Student: The target is a mycolyltransferase from Mycobacteriales, possibly just one domain of it, and the binder is a nanobody.

The target sequence is: MAFEVTGAIGDHYNEAGGASSPLGEPTSAEQDAPNGGKFQEFTGGVIYFKLPTGAKTVYGAIRLAWEAEGGAGGRLGYPTTDEQDIDGGKISQFENGSISYSIADDAVTVNA

The starting nanobody is: EVQLVESGGGLVQPGGSLRLSCAASGFSFRTIHAIGWVRRAPGKGEELVAYIYTAIGKTDYADSVKGRFTISADISKNTAYLQMNSLRVEDTAVYYCAKPRITNPHEISHWGQGTLVTVSS

Structure prediction before any mutation:
């Protein structure tokens, strides 16, 4: 038995490849998030949704750091991009900053 | 360059306690890294005993040591500690400070030189 993934979060999930993406299968129903947003959990990460930025995925080492900053209700706020490749690593943008991961250093940096 | 220097090994009786230290250089505990301890005993493979994500303090332990060992980190000293309580003869091993990858703690990128812990009557 699997949770449904619908609405804006479902559209984003399916565009990313659904269960074949790094997100994997949903592990929760869609839930309320701080400041009027929604989120849904997956085996490999999480999708957060809030207007006007839309649904965005956070996972991996960047998710670990973002949640330590208080997640969507914290200083950085909601993700404004999906995780993006950069030279030597990954980056996610948030309402009030960014978080990057360096593959070579195995290190996460919070820029707020 | 990442370096891990462990200390605190020795001889202790069953039921006793010992605290291992790992002084780290080449990275800062003020940012998120994983650091922990791997042990090797004769005739056994490697076992990741415990690890901690620095800065945020999240920990995990092997089932064999849960409730007896505690890992911690001191950001200002850039040093991790393994408090080992209720020691058993089976805990006898060389303990290596280790730096797992953040995304996969069973993939070790750097190792210390090891410190011997002997639990014996």
């Amino acid at each position: 038995m699997a949770f449904e993934v619908t609405g804006a979060i479902g559209d984003h999930y399916n565009e990313a490849g659904g269960a074949s993406s790094p997100l994997g299968e949903p592990t929760s129903a869609e839930q309320d998030a701080p400041n009027g947003g929604k989120f849904q959990e997956f085996t490999g990460g999480v999708i957060y949704f809030k207007l006007p930025t839309g649904a965005k995925t956070v996972y991996g080492a960047i998710r670990l750091a973002w949640e330590a900053e208080g997640g969507a209700g914290g200083r950085l706020g909601y993700p404004t991009t999906d995780e993006q490749d950069i030279d030597g690593g990954k980056i996610s943008q948030f309402e009030n900053g960014s978080i990057s991961y360096s593959i070579a250093d195995d290190a996460v940096t919070v820029n707020a | 360059e990442v370096q891990l220097v462990e200390s605190g090994g020795g001889l202790v009786q069953p039921g006793g306690s010992l605290r291992l230290s790992c002084a780290a250089s080449g990275f800062s505990f003020r940012t998120i890294h994983a650091i922990g301890w791997v042990r090797r005993a004769p005739g056994k493979g490697e076992e990741l005993v415990a690890y901690i994500y620095t800065a945020i303090g999240k920990t995990d332990y092997a089932d064999s040591v849960k409730g007896r060992f505690t890992i911690s980190a001191d950001i200002s000293k850039n040093t991790a500690y393994l408090q080992m309580n209720s020691l058993r003869v089976e805990d006898t091993a060389v303990y290596y400070c280790a730096k797992p990858r953040i995304t996969n703690p069973h993939e070790i990128s750097h190792w210390g030189q090891g410190t011997l812990v002997t639990v014996s009557s």

Where do they meet?

Tutor: The site combines a target helix, bearing Ala61, Leu64, Ala65 and Ala68, with a strand bearing Asp106, Ala107 and Val108. All structures and outcomes here are computed, not measured. Numbering runs sequentially along each chain, without an antibody scheme. Each candidate edits the parent, meaning the best nanobody so far.

Student: What does p.Ile32Val do in CDR1?

Tutor: It is predicted to be tolerated, with no real change, so the parent stays. Isoleucine rests against target Ala65 and Val108, whereas the shorter valine keeps only Ala65. Binder His33 also loses contact with target Ala107, apparently at little cost.

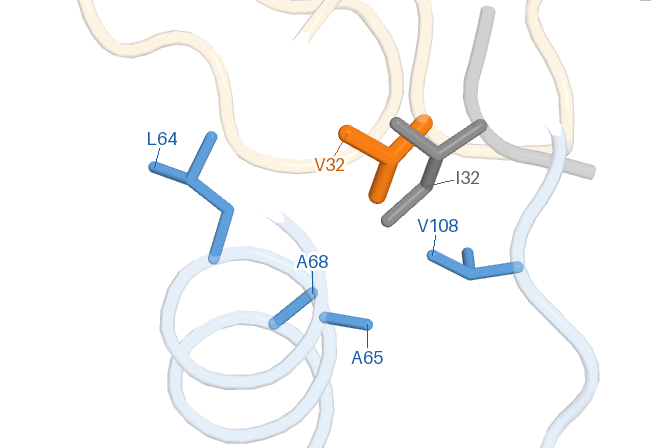
The p.Ile32Val edit, with the old side chain gray, the new one orange, and target Leu64, Ala65, Ala68 and Val108 blue. Only one of the repeated predictions is pictured each time, with dashes for its possible hydrogen bonds; the text follows the consensus of the predictions, so the two can differ.

Student: And p.Ile102Arg, in CDR3?

Tutor: That is predicted to be severely damaging. Ile102 touches target Ala61, Asp106 and Ala107 and makes a backbone hydrogen bond to Asp106. The arginine variant cannot be placed reliably; a long, charged side chain may not fit between helix and strand.

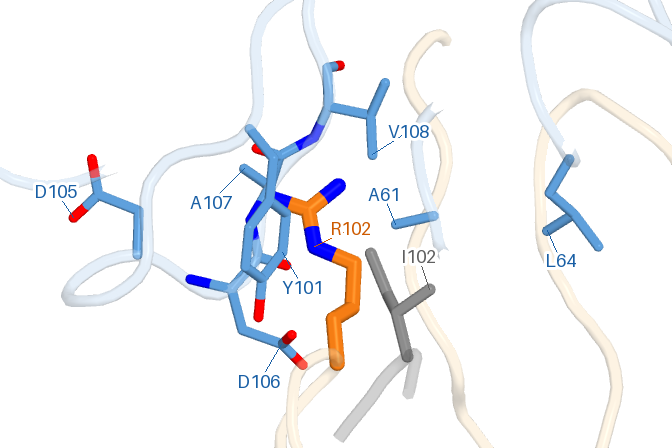
The p.Ile102Arg variant laid onto the parent's pose, near target Ala61, Asp106 and Ala107.

Student: What about the opposite charge, p.Ile102Glu?

Tutor: Again the prediction is severely damaging, with no dependable pose. Glutamate would put a negative charge beside target Asp106, but since both charges fare badly, lost nonpolar packing is the likelier shared cause.

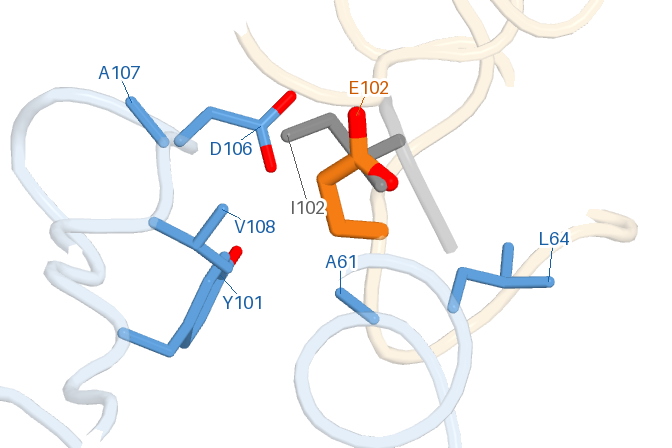
The p.Ile102Glu edit beside target Ala61, Asp106 and Ala107.

Student: How does p.Ile102His fare?

Tutor: It is predicted to be damaging, though less so than the charged replacements. Its contacts are uncertain, but a flat, polar ring probably substitutes poorly for a branched hydrocarbon against the target alanines.

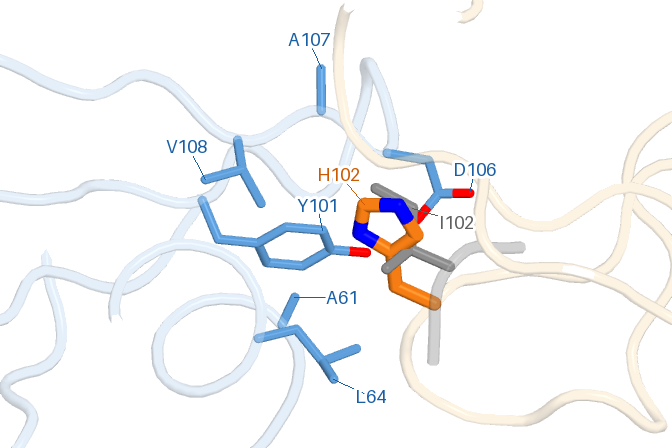
A view of p.Ile102His with target Ala61, Leu64 and Asp106.

Student: What happens with p.Ile32Pro + p.Tyr53Trp?

Tutor: The pair is predicted to be damaging and yields no trustworthy pose. Proline constrains the backbone where Ile32 meets the target, and tryptophan adds bulk where CDR2's Tyr53 meets target Leu64. Either could be responsible.

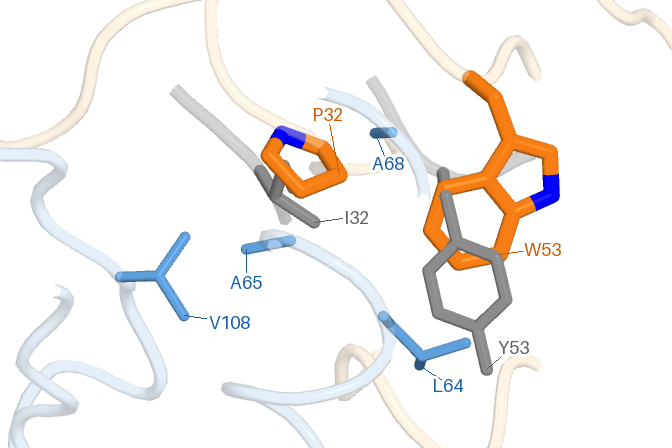
The p.Ile32Pro + p.Tyr53Trp edits near target Leu64, Ala65, Ala68 and Val108.

Student: And p.Ala55Pro + p.Ile108Tyr?

Tutor: These are predicted to be tolerated, but bring no gain and are not kept. Neither binder position, in CDR2 and CDR3 respectively, contacts the target steadily before or after. Elsewhere, binder Ile32 gains target Leu64, while binder His33 loses target Ala107.

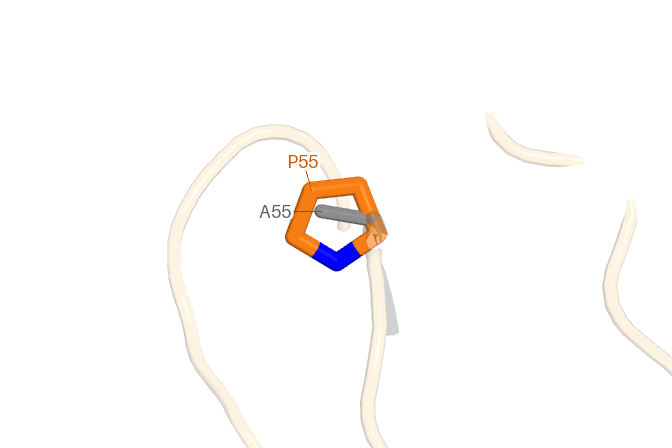
The p.Ala55Pro edit, with the parent laid onto the new pose and no target residue close enough to draw.

Student: What about p.Ile32Lys + p.Tyr53Leu?

Tutor: Together they are predicted to be damaging, leaving the placement unresolved. Lysine brings charge to nonpolar target Ala65 and Val108, while leucine removes the ring that lies against target Leu64. This candidate cannot separate the effects.

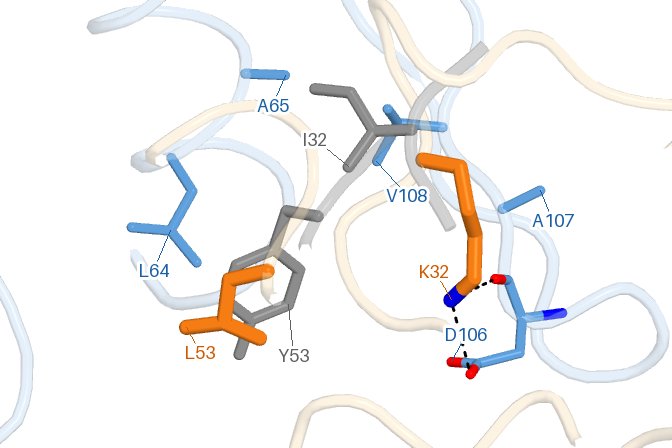
The p.Ile32Lys + p.Tyr53Leu edits with target Leu64, Ala65 and Val108.

Student: How does p.Ile102Val compare?

Tutor: Valine is predicted to be tolerated, about level with the parent, which stays. It retains target Ala61 and Asp106, including the backbone hydrogen bond, but loses Ala107; binder Thr103 picks up target Tyr101. A compact, branched hydrocarbon seems to suit position 102.

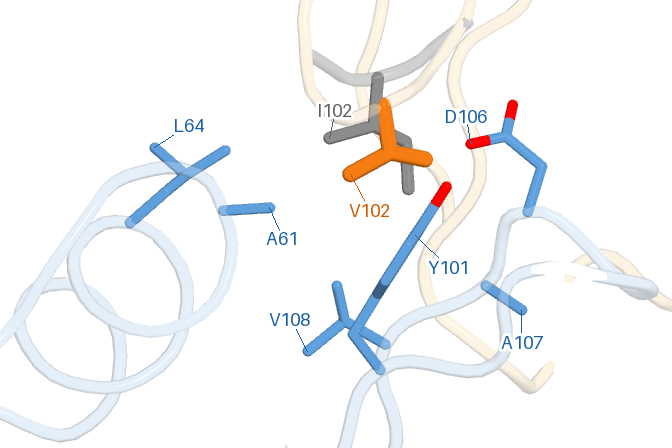
The p.Ile102Val edit among target Ala61, Tyr101, Asp106 and Ala107.

Student: What comes of p.Ile32Leu + p.Thr103Lys?

Tutor: This combination is predicted to be damaging, with no reliable contacts to read. Leucine shifts the branch point beside target Ala65 and Val108, and lysine replaces a small CDR3 residue touching target Ala61. Either shape or charge might explain it.

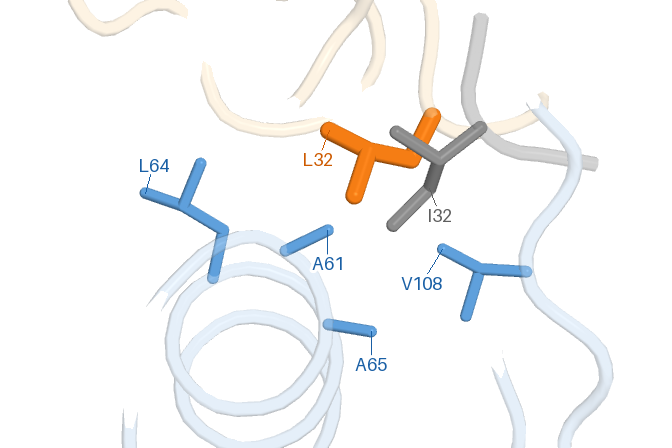
The p.Ile32Leu edit near target Ala61, Leu64, Ala65 and Val108.

Student: And p.Thr31Leu + p.Ile32Tyr?

Tutor: They are predicted to be damaging. In the parent, Thr31 only grazes target Val108, while Ile32 sits against it. Enlarging both may crowd CDR1, though the variant's pose is too uncertain to show that.

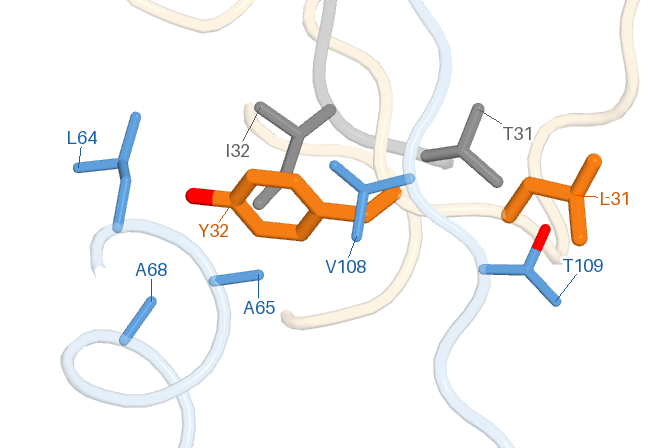
The p.Thr31Leu + p.Ile32Tyr edits beside target Ala65, Val108 and Thr109.

Student: What does p.Arg101Ser do in CDR3?

Tutor: The prediction is damaging. Binder Arg101 lies against target Asp106, and with serine no convincing pose emerges. Serine may be too small to maintain that contact.

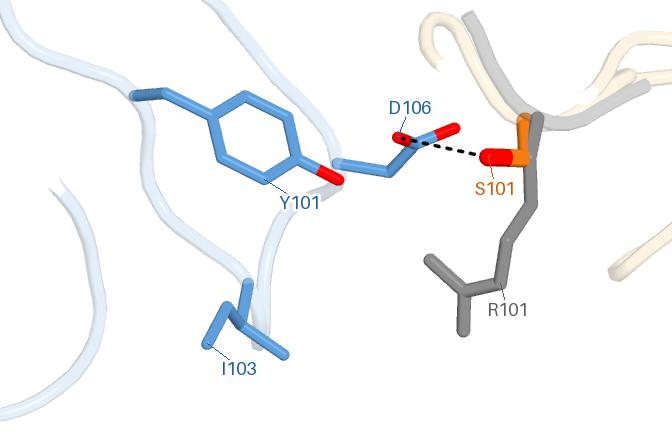
The p.Arg101Ser edit with target Tyr101, Ile103 and Asp106.

Student: And p.Arg101Leu?

Tutor: Leucine is predicted to be tolerated, making too little difference to replace the parent. It contacts target Asp106 as arginine does, which suggests that positive charge is dispensable here if packing survives.

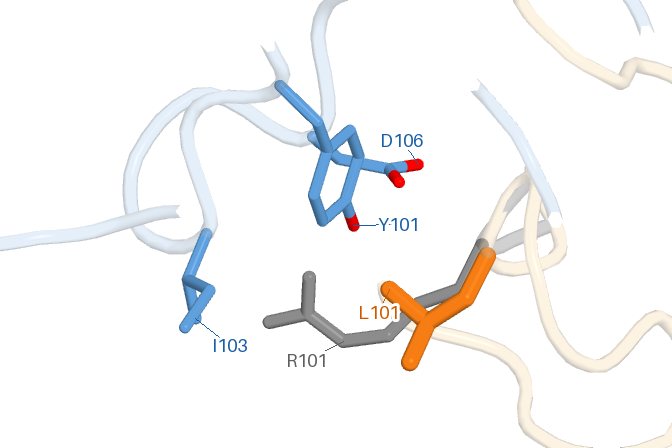
The p.Arg101Leu edit with target Tyr101, Ile103 and Asp106.

Student: What about p.Ile56Trp + p.Lys99Ser?

Tutor: That candidate is predicted to be damaging and has no clear placement. CDR2's Ile56 touches target Ala68, and CDR3's Lys99 forms a salt bridge with target Asp106. Added bulk, lost charge or both could be at fault.

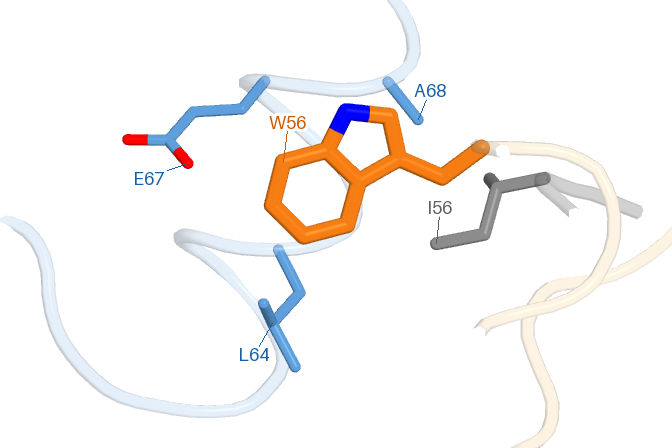
The p.Ile56Trp edit near target Leu64, Glu67 and Ala68.

Student: How does p.Tyr53Leu fare alone?

Tutor: It is predicted to be advantageous and becomes the parent. The contacts do not explain why: Leu53 lacks tyrosine's steady contact with target Leu64, and binder Lys99 loses its salt bridge. The result does point to Lys32 as the likely problem in the earlier pairing.

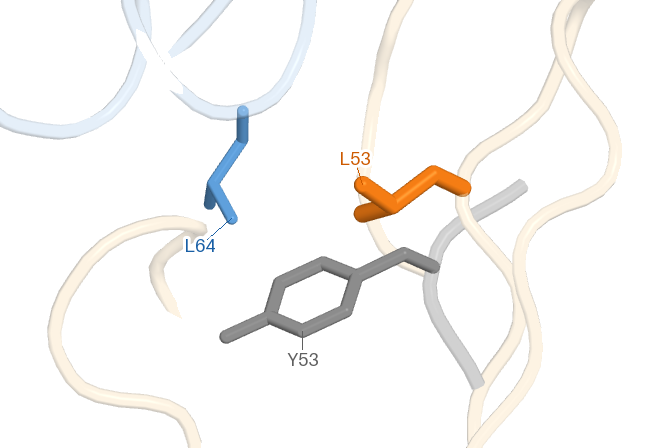
The p.Tyr53Leu edit beside target Leu64.

Student: On this parent, what does p.Ile32Leu do?

Tutor: It is predicted to be damaging. Ile32 now rests against target Val108, and their backbones share a hydrogen bond. Leucine gives up both for target Leu64 and Ala65, although binder Lys99 regains its salt bridge. Isoleucine's shape may hold CDR1 better against the strand.

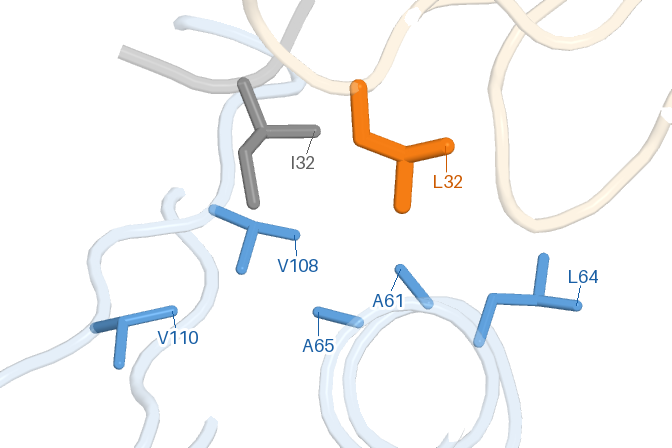
The p.Ile32Leu edit among target Leu64, Ala65, Val108 and Val110.

Student: And p.Thr103Trp?

Tutor: Tryptophan is predicted to be severely damaging. The parent's threonine nestles against target Gly60 and Ala61, while the variant has no credible pose. A rigid double ring is probably too bulky so near the target backbone.

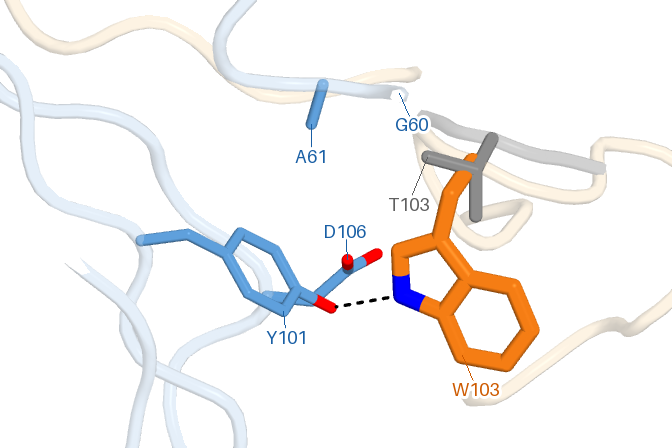
The p.Thr103Trp edit with target Gly60, Ala61, Tyr101 and Asp106.

Student: What happens with p.Thr31Met + p.Ile32Val?

Tutor: The pair is predicted to be severely damaging, and its contacts cannot be assigned. Thr31 merely brushes target Ala107, Val108 and Thr109, beside Ile32's backbone hydrogen bond. Valine's earlier tolerance casts suspicion on methionine, but that involves a different parent, so neither edit is cleared.

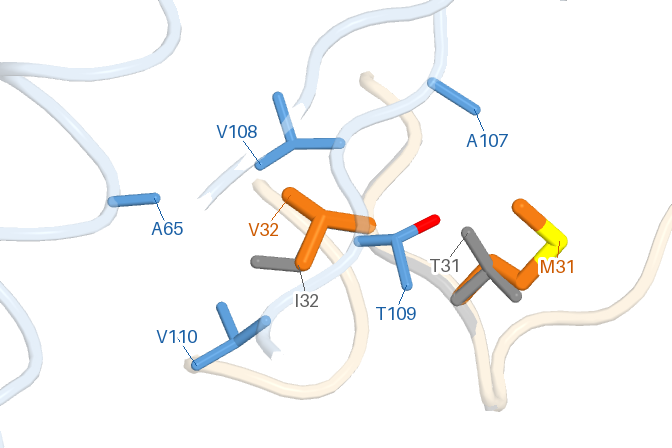
The p.Thr31Met + p.Ile32Val edits along target Ala107, Val108 and Thr109.

Student: What about p.Arg101Asn?

Tutor: Asparagine is predicted to be advantageous, and this candidate becomes the parent. It preserves arginine's packing against target Asp106 and adds a hydrogen bond to it, which plausibly accounts for the gain.

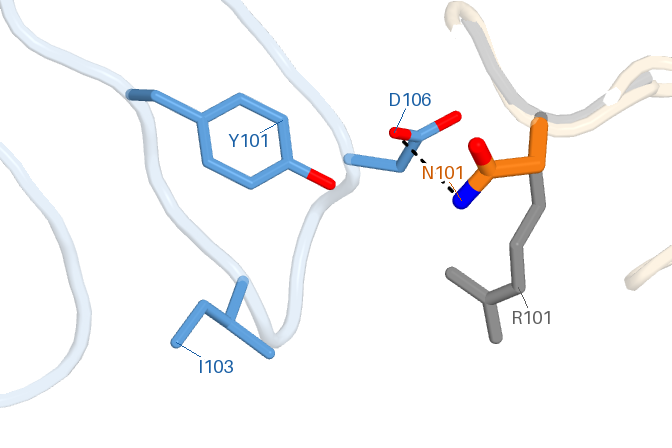
The p.Arg101Asn edit with target Tyr101, Ile103 and Asp106.

Student: And p.Asn101Arg + p.Thr103Leu?

Tutor: Together they are predicted to be advantageous, and both are kept. The restored arginine still lies against target Asp106, exchanges asparagine's hydrogen bond for a salt bridge, and hydrogen-bonds to target Tyr101. Leu103 covers target Gly60 and Ala61, as threonine does. Binder Leu53 gains target Leu64, while binder Ile102 loses target Ala61.

Only Leu103 distinguishes this candidate from the earlier parent carrying Leu53 and Arg101, so it earns the credit in that comparison. Its larger nonpolar surface may seat CDR3 more favorably.

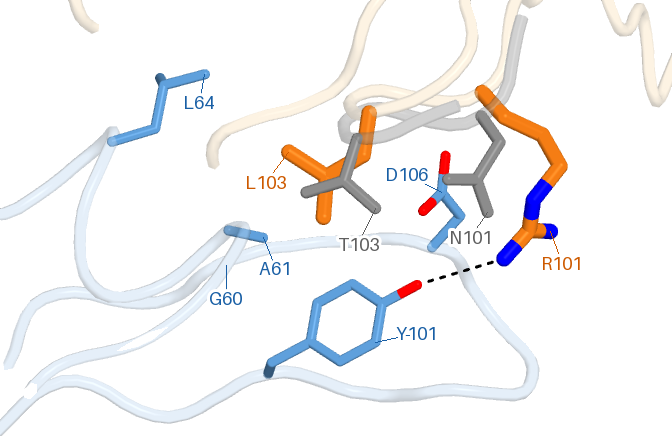
The p.Asn101Arg + p.Thr103Leu edits near target Gly60, Ala61, Tyr101 and Asp106.

Student: Which design is best overall?

Tutor: That one, which differs from the start by p.Tyr53Leu + p.Thr103Leu. It is predicted to be far better than the starting nanobody, although confidence in its interface is only moderate.

Its sequence is: EVQLVESGGGLVQPGGSLRLSCAASGFSFRTIHAIGWVRRAPGKGEELVAYILTAIGKTDYADSVKGRFTISADISKNTAYLQMNSLRVEDTAVYYCAKPRILNPHEISHWGQGTLVTVSS

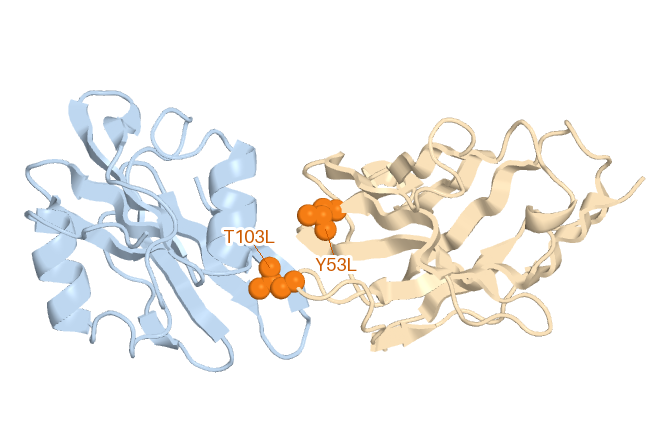
The final complex, with the target pale blue, the binder pale orange, and the side chains changed by p.Tyr53Leu + p.Thr103Leu as orange spheres.

Student: So what does this target want from a binder?

Tutor: The predictions favor medium-sized aliphatic side chains along the helix and the loop before it: binder Leu103 against target Gly60 and Ala61, Leu53 against target Leu64, and Ile56 against target Ala68.

Along the strand, they favor packing combined with backbone hydrogen bonds, from binder Ile32 to target Val108 and from binder Ile102 to target Asp106, with binder His33 touching target Ala107. Valine is tolerated at either isoleucine in the starting design. Binder position 101 appears to need a side chain that reaches target Asp106: leucine suffices, asparagine is preferred alongside Thr103, and arginine serves in the best design. Binder Lys99 adds a hydrogen bond to the backbone of target Asp105.

In the binder, the predictions argue against charge or histidine at 102, serine at 101, tryptophan at 103 and leucine at 32. Changing positions 31 and 32 together also looks risky, though the blame there cannot be assigned to one residue.